A proline at the center of an alanine-proline-proline-glycine-arginine loop is the landmark of this site on a bacterial Holliday junction resolvase, an enzyme that cuts four-way DNA junctions. The binder is an antibody Fv.

Target sequence: MGGQMSRRKGARFERWLVHRFREAMPDGDVRRGLQSRGGEEVPDVDAPPFWVEAKRGRKPNIRGALRQVIEAAPPGRIPIAVVRDDRAEPHVTLTLDDFLDLVAEWWALRSR

Starting design: VH: QITLKESGPTLVKPTQTLTLTCTVSGFSLYTGLIHWIRQPPGKALEWLGVIARLDRLFYNAAFMSRLTITKDNSKNQVVLTMNNMDPVDTATYYCARLDRLTGTFIYWGQGTLVTVSS VL: DIQMTQSPSSLSASVGDRVTITCKASQDIYKSLAWYQQKPGKAPKLLIYDAKNLQTGVPDRFSGSGYGTDFTFTISSLQPEDIATYFCQQSYNNTFTFGQGTKLEIK

Structure prediction before any mutation:
Amino acid sequence: MGGQMSRRKGARFERWLVHRFREAMPDGDVRRGLQSRGGEEVPDVDAPPFWVEAKRGRKPNIRGALRQVIEAAPPGRIPIAVVRDDRAEPHVTLTLDDFLDLVAEWWALRSR
Amino acid sequence: QITLKESGPTLVKPTQTLTLTCTVSGFSLYTGLIHWIRQPPGKALEWLGVIARLDRLFYNAAFMSRLTITKDNSKNQVVLTMNNMDPVDTATYYCARLDRLTGTFIYWGQGTLVTVSS
Amino acid sequence: DIQMTQSPSSLSASVGDRVTITCKASQDIYKSLAWYQQKPGKAPKLLIYDAKNLQTGVPDRFSGSGYGTDFTFTISSLQPEDIATYFCQQSYNNTFTFGQGTKLEIK
Repeated sequence: MGGQMSRRKGARFERWLVHRFREAMPDGDVRRGLQSRGGEEVPDVDAPPFWVEAKRGRKPNIRGALRQVIEAAPPGRIPIAVVRDDRAEPHVTLTLDDFLDLVAEWWALRSR
Repeated sequence: QITLKESGPTLVKPTQTLTLTCTVSGFSLYTGLIHWIRQPPGKALEWLGVIARLDRLFYNAAFMSRLTITKDNSKNQVVLTMNNMDPVDTATYYCARLDRLTGTFIYWGQGTLVTVSS
Repeated sequence: DIQMTQSPSSLSASVGDRVTITCKASQDIYKSLAWYQQKPGKAPKLLIYDAKNLQTGVPDRFSGSGYGTDFTFTISSLQPEDIATYFCQQSYNNTFTFGQGTKLEIK
């Protein structure tokens, strides 16, 4: 699958992800990555603290998506890949250490 | 328990190279990133740089021509090297860990004052 | 770089007074602003993140507000132990710029 249909499917997925992140983080500054004047790296979805790579299509390369976002994300962000095969639910992939950082923060809140 | 500690010389002559070592404990340098920040006496903090995942380097543009940051994950050490020191580089040098959840520096070393003079 | 301009540069107040410090960003940083306290000879201590959220263990006499470019830090009732220099920091991008600080003294 390529060309214009693939780009439209990807853009729709990114907008859908923005809405899902806004539902989870109602006071968050969540948006699609916008090409600014500088042309520097931008995420597919900007959801601070997350830097999101979004892949939608047939048999998406999950490991490739994770590698790509790890290489692109600035040091103050948590790189995650959100990947959806055409007829499946989306999955999020991140490094184990980044996931455990989130678990530790969540666990500390439960202990209060 | 997370700790950071800066070590190295406290007196450097003009034109010499400064080398400071940050020794950390309580987390892995594979994922916990150490930034270098300095503070001239009575002045604002200045972010210097960081070595990130995949050894990517991010430096403050004002210092990038003379600044090198390296790390040794096995020794839990991050090393700052700054060439061609000048008296205006006299400052307290800190290593600090960024909390990416908030974009803030929560864990700091005690800092080390480096004086640059003849 | 995003410049952070802080005012006033110094401030003298009495115990019990309400103290207000402002910080202005050279561009929109949304809510991505932090406030730190620094006592002489010590590393900075985080007080507030994301403009208004208190860090764990910080007394509720400290507060923050603002969005976009204009931010305010308030101590509702100044205590003797609040003698320090206070800094803002933008947390919006990876250049991490700081305000020049406000030195707070007790009359």

Every structure and every effect on binding described here is computed, not measured. Numbering runs sequentially along each chain and follows no antibody scheme.

That proline is target P75, and heavy-chain L33, V50 and F58 gather around it. Alongside, CDR-H3 reaches an acidic target helix, while CDR-L1 meets the loop carrying target D27, D29 and R31. Each step is compared with the current lead, initially the starting design.

## Step 1: Heavy-chain R56F

Heavy-chain R56F, in CDR-H2, leaves predicted affinity about the same and is not kept. Arginine hydrogen-bonds to the backbone of target E71, whereas phenylalanine lies against target I70 and E71. The binder also shifts, gaining some contacts and losing others, including the salt bridge from light-chain K31 to target D27. These changes may roughly cancel.

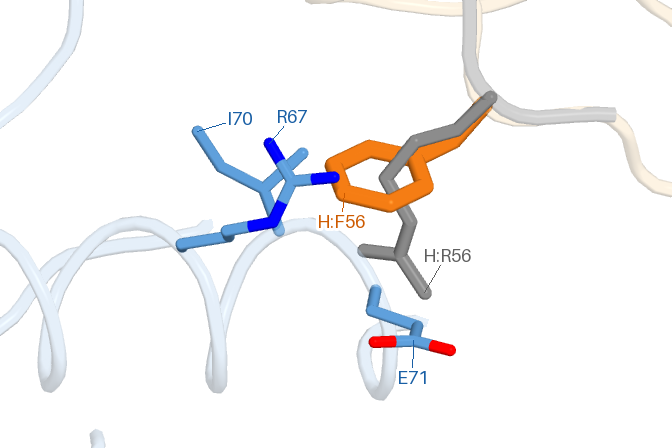
Heavy-chain R56F near target R67, I70 and E71, with the old binder laid onto the new pose, the old side chain gray, the new one orange and target residues blue. Dashes in these pictures mark polar contacts in a single prediction; only those that persist from model to model count as bonds in the text.

## Step 2: Light-chain T56W

With light-chain T56W in CDR-L2, the variant scores level with the current lead, which stays. Threonine's hydrogen bond to target R112 disappears, and the much larger tryptophan finds no lasting partner. Elsewhere, heavy-chain R53 gains a hydrogen bond to target T95, while some packing on target P75 and E71 is lost.

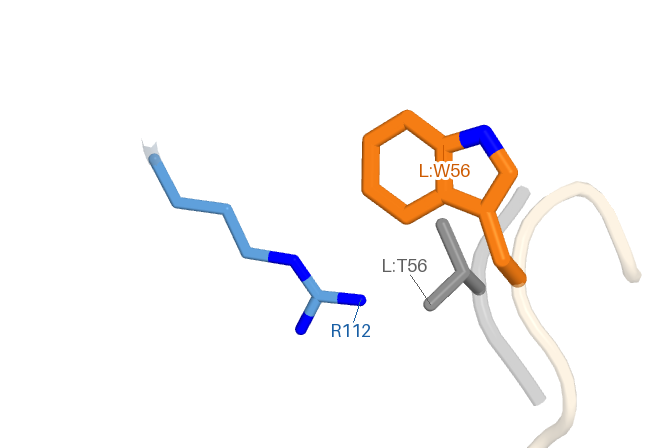
Light-chain T56W beside target R112.

## Step 3: Heavy-chain R100Q

The CDR-H3 substitution heavy-chain R100Q makes little difference in silico and is set aside. Arginine lies along target P75, G76 and I78, hydrogen-bonds to the target R77 backbone, and forms salt bridges with target D98 and D101. Glutamine gives up the bridges but still touches I78 and bonds to the backbones of P75 and R77. The charge appears dispensable in this background.

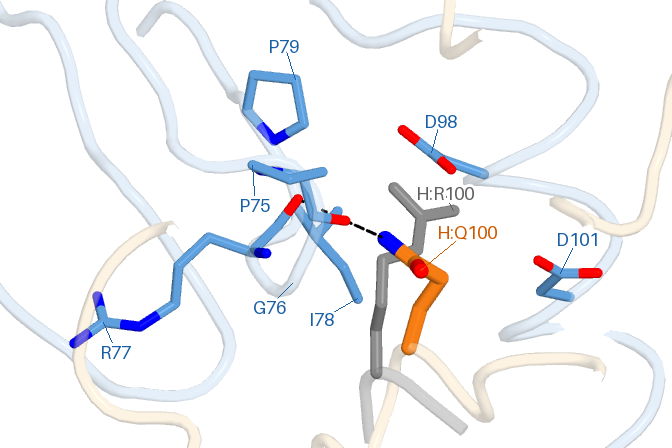
Heavy-chain R100Q with target P75 through P79, D98 and D101.

## Step 4: Heavy-chain R56Y

Heavy-chain R56Y underperforms in silico, so arginine stays. The original side chain bonds to the target E71 backbone, but the variant cannot be placed reliably enough to tell what tyrosine does. Since phenylalanine is tolerated here, an aromatic ring alone does not explain the decline.

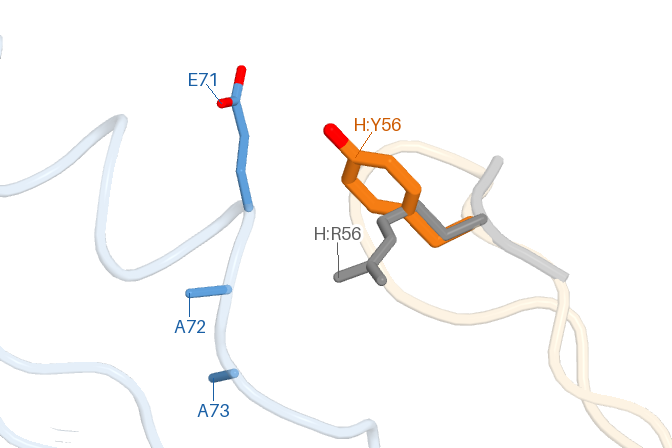
Heavy-chain R56Y laid onto the earlier design's pose, near target E71, A72 and A73.

## Step 5: Heavy-chain R100S

Predicted affinity holds about steady with heavy-chain R100S, and the current lead is unchanged. Of arginine's contacts, serine retains only the packing against target I78. As with glutamine, heavy-chain R53 now meets target P79 and light-chain Y67 meets target D29, which may offset the missing salt bridges.

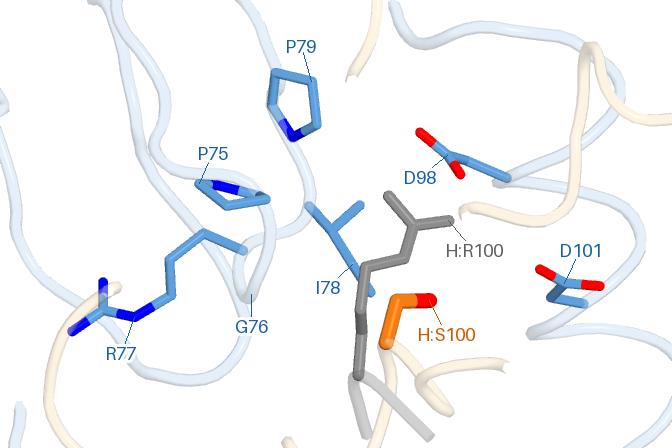
Heavy-chain R100S with target P75 through P79, D98 and D101.

## Step 6: Heavy-chain D99F and light-chain Y92R

Combining heavy-chain D99F in CDR-H3 with light-chain Y92R in CDR-L3 puts the variant far ahead in the prediction, and both enter the current lead.

The aspartate has no stable target contact, whereas phenylalanine rests on target E105 and A108. This plausibly adds buried surface while removing a negative charge near an acidic helix. On the light chain, a tyrosine that only grazes target R77 becomes an arginine that pairs with target D29, although it sits near the like charges of target R31 and R77.

Elsewhere, heavy-chain R97 gains a salt bridge to target D101, and heavy-chain R100 a backbone hydrogen bond to target E105. Neither substitution is made alone, so the gain belongs to the pair.

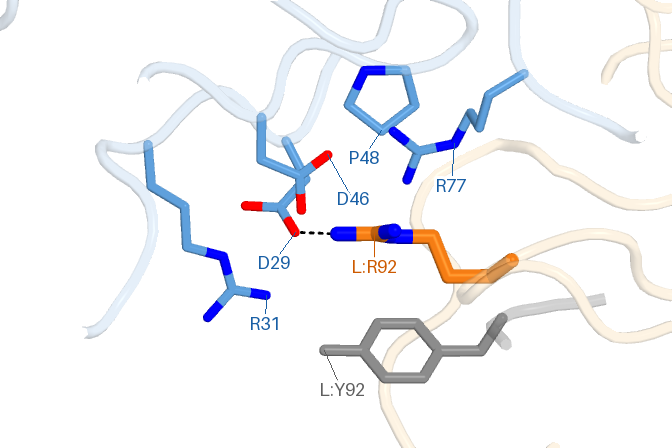
Light-chain Y92R among target D29, R31, D46, P48 and R77.

## Step 7: Heavy-chain R56L

Heavy-chain R56L roughly ties with the current lead in the prediction and is not adopted. Leucine only brushes target I70 and E71, and its side chain cannot replace arginine's hydrogen bond to the E71 backbone. Together with R56F, this suggests that the bond adds little.

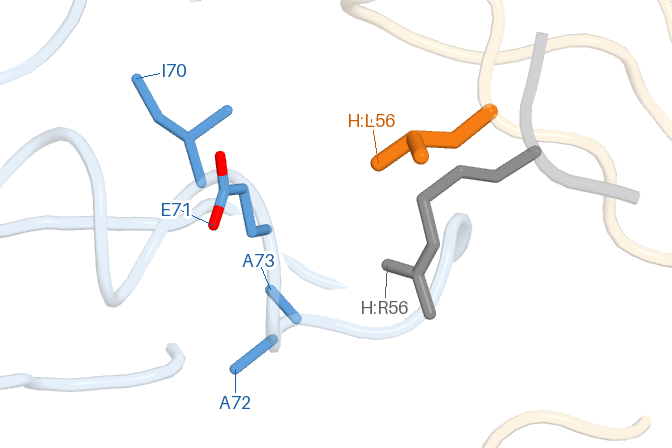
Heavy-chain R56L beside target I70 through A73.

## Step 8: Heavy-chain V50I and R100L

Predicted affinity falls sharply when heavy-chain V50I, in CDR-H2, is paired with heavy-chain R100L, and both are dropped. Isoleucine touches target P75 as valine does. Leucine keeps the contact with target I78 and the backbone bond to target E105, but loses the packing on target G76, the bond to target R77 and the salt bridges to target D98 and D101.

A nonpolar side chain beside those acids may be costly, or isoleucine may crowd the proline. The pair cannot separate these explanations, and glutamine and serine both shed the same bridges without penalty in the starting background.

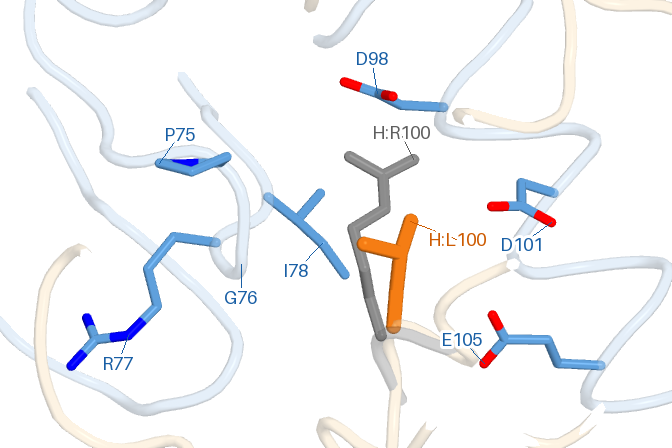
Heavy-chain R100L with target P75 through I78, D98, D101 and E105.

## Step 9: Heavy-chain L98V

The variant carrying heavy-chain L98V in CDR-H3 is expected to be a weaker binder, so leucine remains. Leucine makes glancing contact with target G76 and E105, valine with E105 alone, and heavy-chain R53 leaves target T95. These small differences hardly explain the result. Perhaps a beta-branched residue suits the shape of the loop less well.

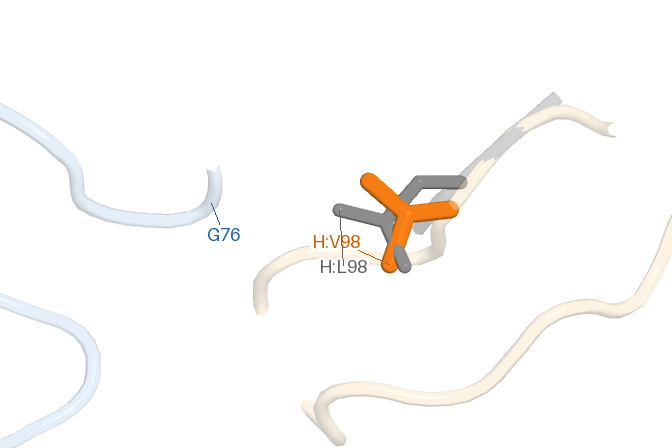
Heavy-chain L98V near target G76.

## Step 10: Heavy-chain Y30H and light-chain N94V

Together, heavy-chain Y30H in CDR-H1 and light-chain N94V in CDR-L3 score on a par with the current lead, and neither is kept. Histidine skims target D97 just as tyrosine does. Valine sits against target P75 where asparagine meets target P74, apparently an even trade between prolines.

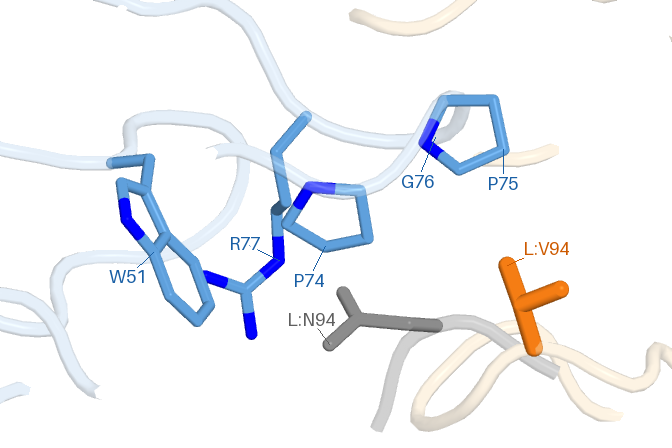
Light-chain N94V with target W51 and P74 through R77.

## Step 11: Light-chain R92K

Light-chain R92K brings no clear change in predicted affinity, so arginine is retained. Lysine preserves the salt bridge to target D29, also packs against it, and avoids the close approach to target R31 and R77. Either positive side chain seems to serve, with little cost from the neighboring like charges.

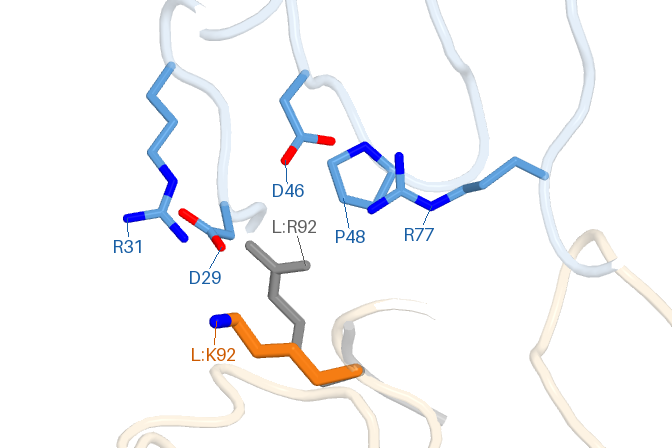
Light-chain R92K among target D29, R31, D46, P48 and R77.

## Step 12: Light-chain L54I

In CDR-L2, light-chain L54I performs much like the current lead in silico and is left behind. Neither leucine nor isoleucine holds a contact with the target, so this conservative substitution probably has little to act on.

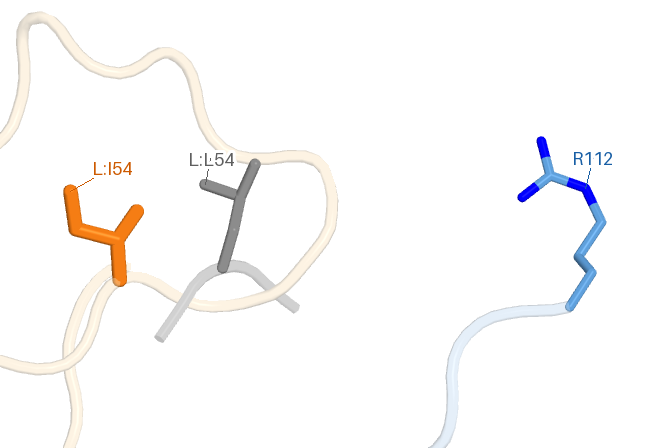
Light-chain L54I with target R112.

## Step 13: Light-chain T56H

The prediction is essentially unmoved by light-chain T56H, and threonine stays. In the current lead it rests against target R112, while histidine only grazes target S111. As with tryptophan, giving up this contact at the end of the target chain seems to cost little.

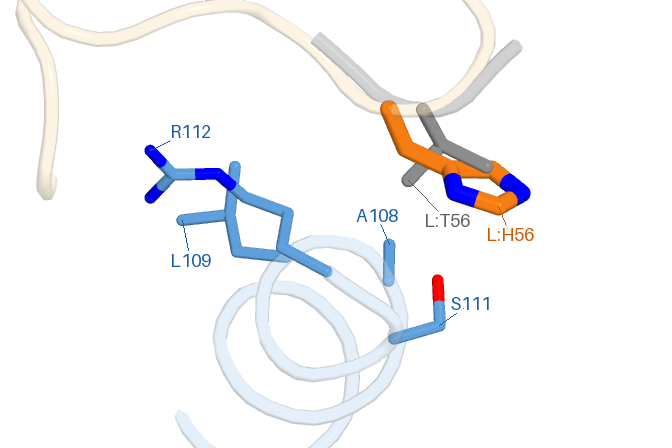
Light-chain T56H near target A108, L109, S111 and R112.

## Step 14: Light-chain Q55F

Predicted affinity rises with light-chain Q55F, in CDR-L2, and the variant becomes the current lead. Glutamine scarcely reaches target L109, whereas phenylalanine packs against it. Covering this helical leucine with a nonpolar ring is a likely source of the gain. Light-chain T56 also gains a hydrogen bond to the target A108 backbone, and heavy-chain L33 and L54 return to target P75 and E71, respectively.

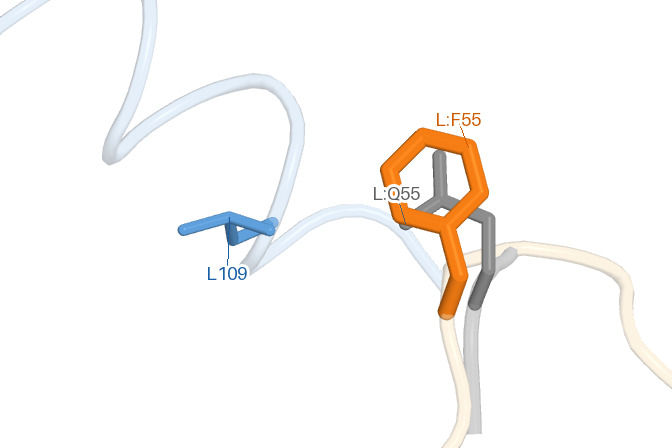
Light-chain Q55F beside target L109.

## Step 15: Heavy-chain F99L

Heavy-chain F99L comes out behind in the prediction and is discarded. Phenylalanine spans target E105 and A108, about a helical turn apart, but leucine reaches only E105. Nonpolar character alone seems insufficient. This supports a role for the ring in step 6, without showing how much of that gain it supplies.

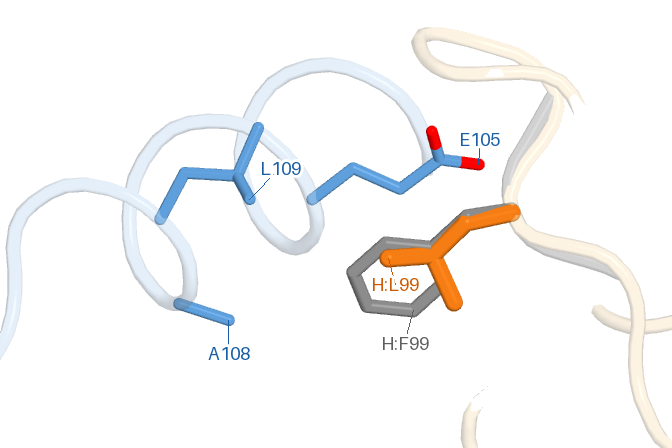
Heavy-chain F99L with target E105, A108 and L109.

## Step 16: Light-chain S32Y

With light-chain S32Y in CDR-L1, the variant outperforms the current lead in silico and replaces it. Serine makes no persistent target contact. Tyrosine lies across target G28, D29 and P48 and hydrogen-bonds to the D29 backbone. Glycine and proline offer good surfaces for a ring, and with no contacts changing elsewhere, the benefit is probably local.

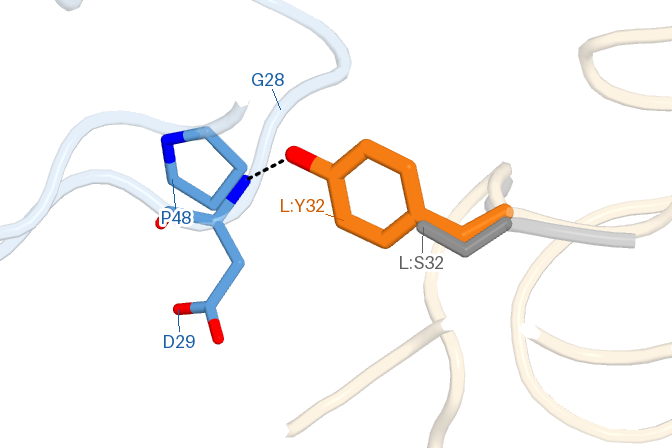
Light-chain S32Y with target G28, D29 and P48.

## Step 17: Heavy-chain Y30S

Heavy-chain Y30S scores about even with the current lead and is not carried forward. Tyrosine has no steady partner in this background, and serine only just reaches target D97. The position appears too peripheral for side-chain size to matter much.

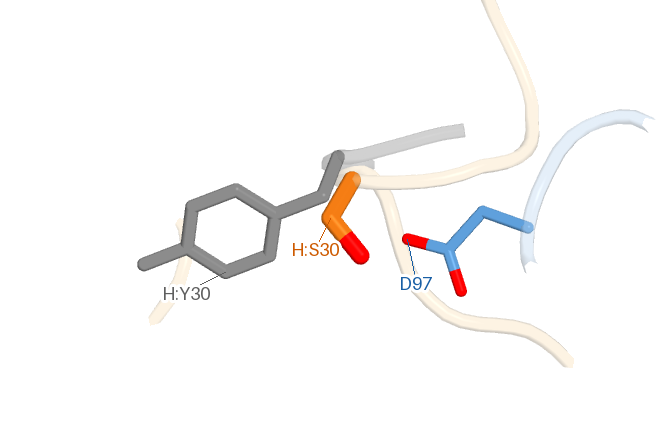
Heavy-chain Y30S near target D97.

## Step 18: Light-chain N94D

Light-chain N94D is expected to bind about as well as the current lead, which stands. Both side chains pack against target P74 and R77, and aspartate turns the hydrogen bond with R77 into a salt bridge. The cost of stripping water from the new charge may cancel the added attraction.

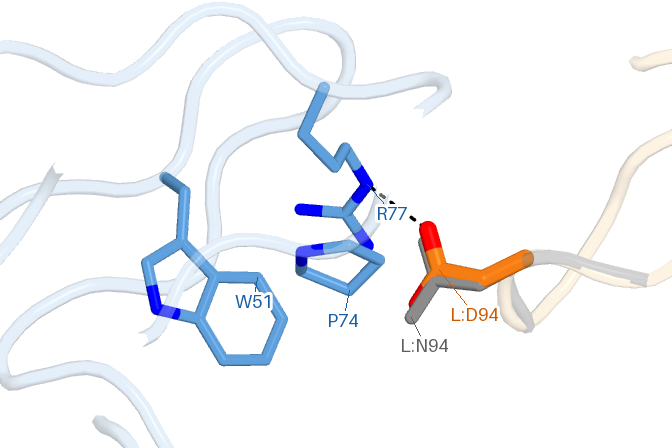
Light-chain N94D with target W51, P74 and R77.

## What this target wants

The best design overall is the variant from step 16, carrying heavy-chain D99F and light-chain S32Y, Q55F and Y92R. It is expected to be a far stronger binder than the start, and its interface is modelled with confidence.

Final design: VH: QITLKESGPTLVKPTQTLTLTCTVSGFSLYTGLIHWIRQPPGKALEWLGVIARLDRLFYNAAFMSRLTITKDNSKNQVVLTMNNMDPVDTATYYCARLFRLTGTFIYWGQGTLVTVSS VL: DIQMTQSPSSLSASVGDRVTITCKASQDIYKYLAWYQQKPGKAPKLLIYDAKNLFTGVPDRFSGSGYGTDFTFTISSLQPEDIATYFCQQSRNNTFTFGQGTKLEIK

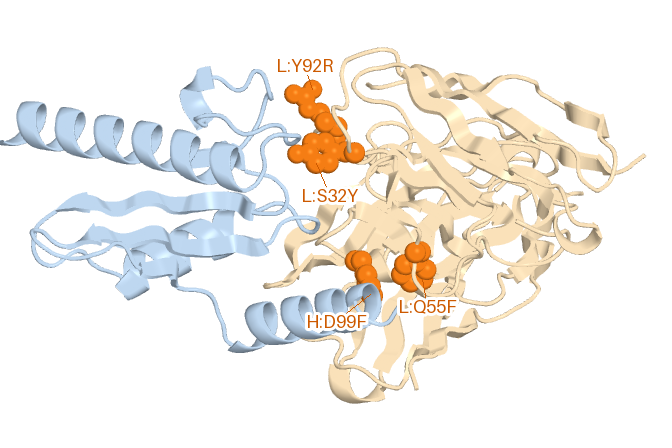
The whole final complex, with the target pale blue, the binder pale orange and side chains that differ from the start as orange spheres.

The predictions favor aromatic rings at positions where the starting polar residues make little or no contact: phenylalanine at heavy-chain 99 over target E105 and A108, phenylalanine at light-chain 55 on target L109, and tyrosine at light-chain 32 across target G28, D29 and P48. They accept either arginine or lysine at light-chain 92, facing target D29.

These sit around a core in which heavy-chain L33, V50 and F58 enclose target P75, heavy-chain L101 lies along the target helix, and heavy-chain R53, R97 and R100 pair with target D98 or D101. Most of that core is not varied individually, though heavy-chain 100 tolerates glutamine or serine in the starting background.

The predictions argue against leucine at heavy-chain 99, valine at heavy-chain 98, tyrosine at heavy-chain 56, and heavy-chain V50I combined with R100L. They show no reward for extra bulk at light-chain 56 or an added salt bridge at light-chain 94.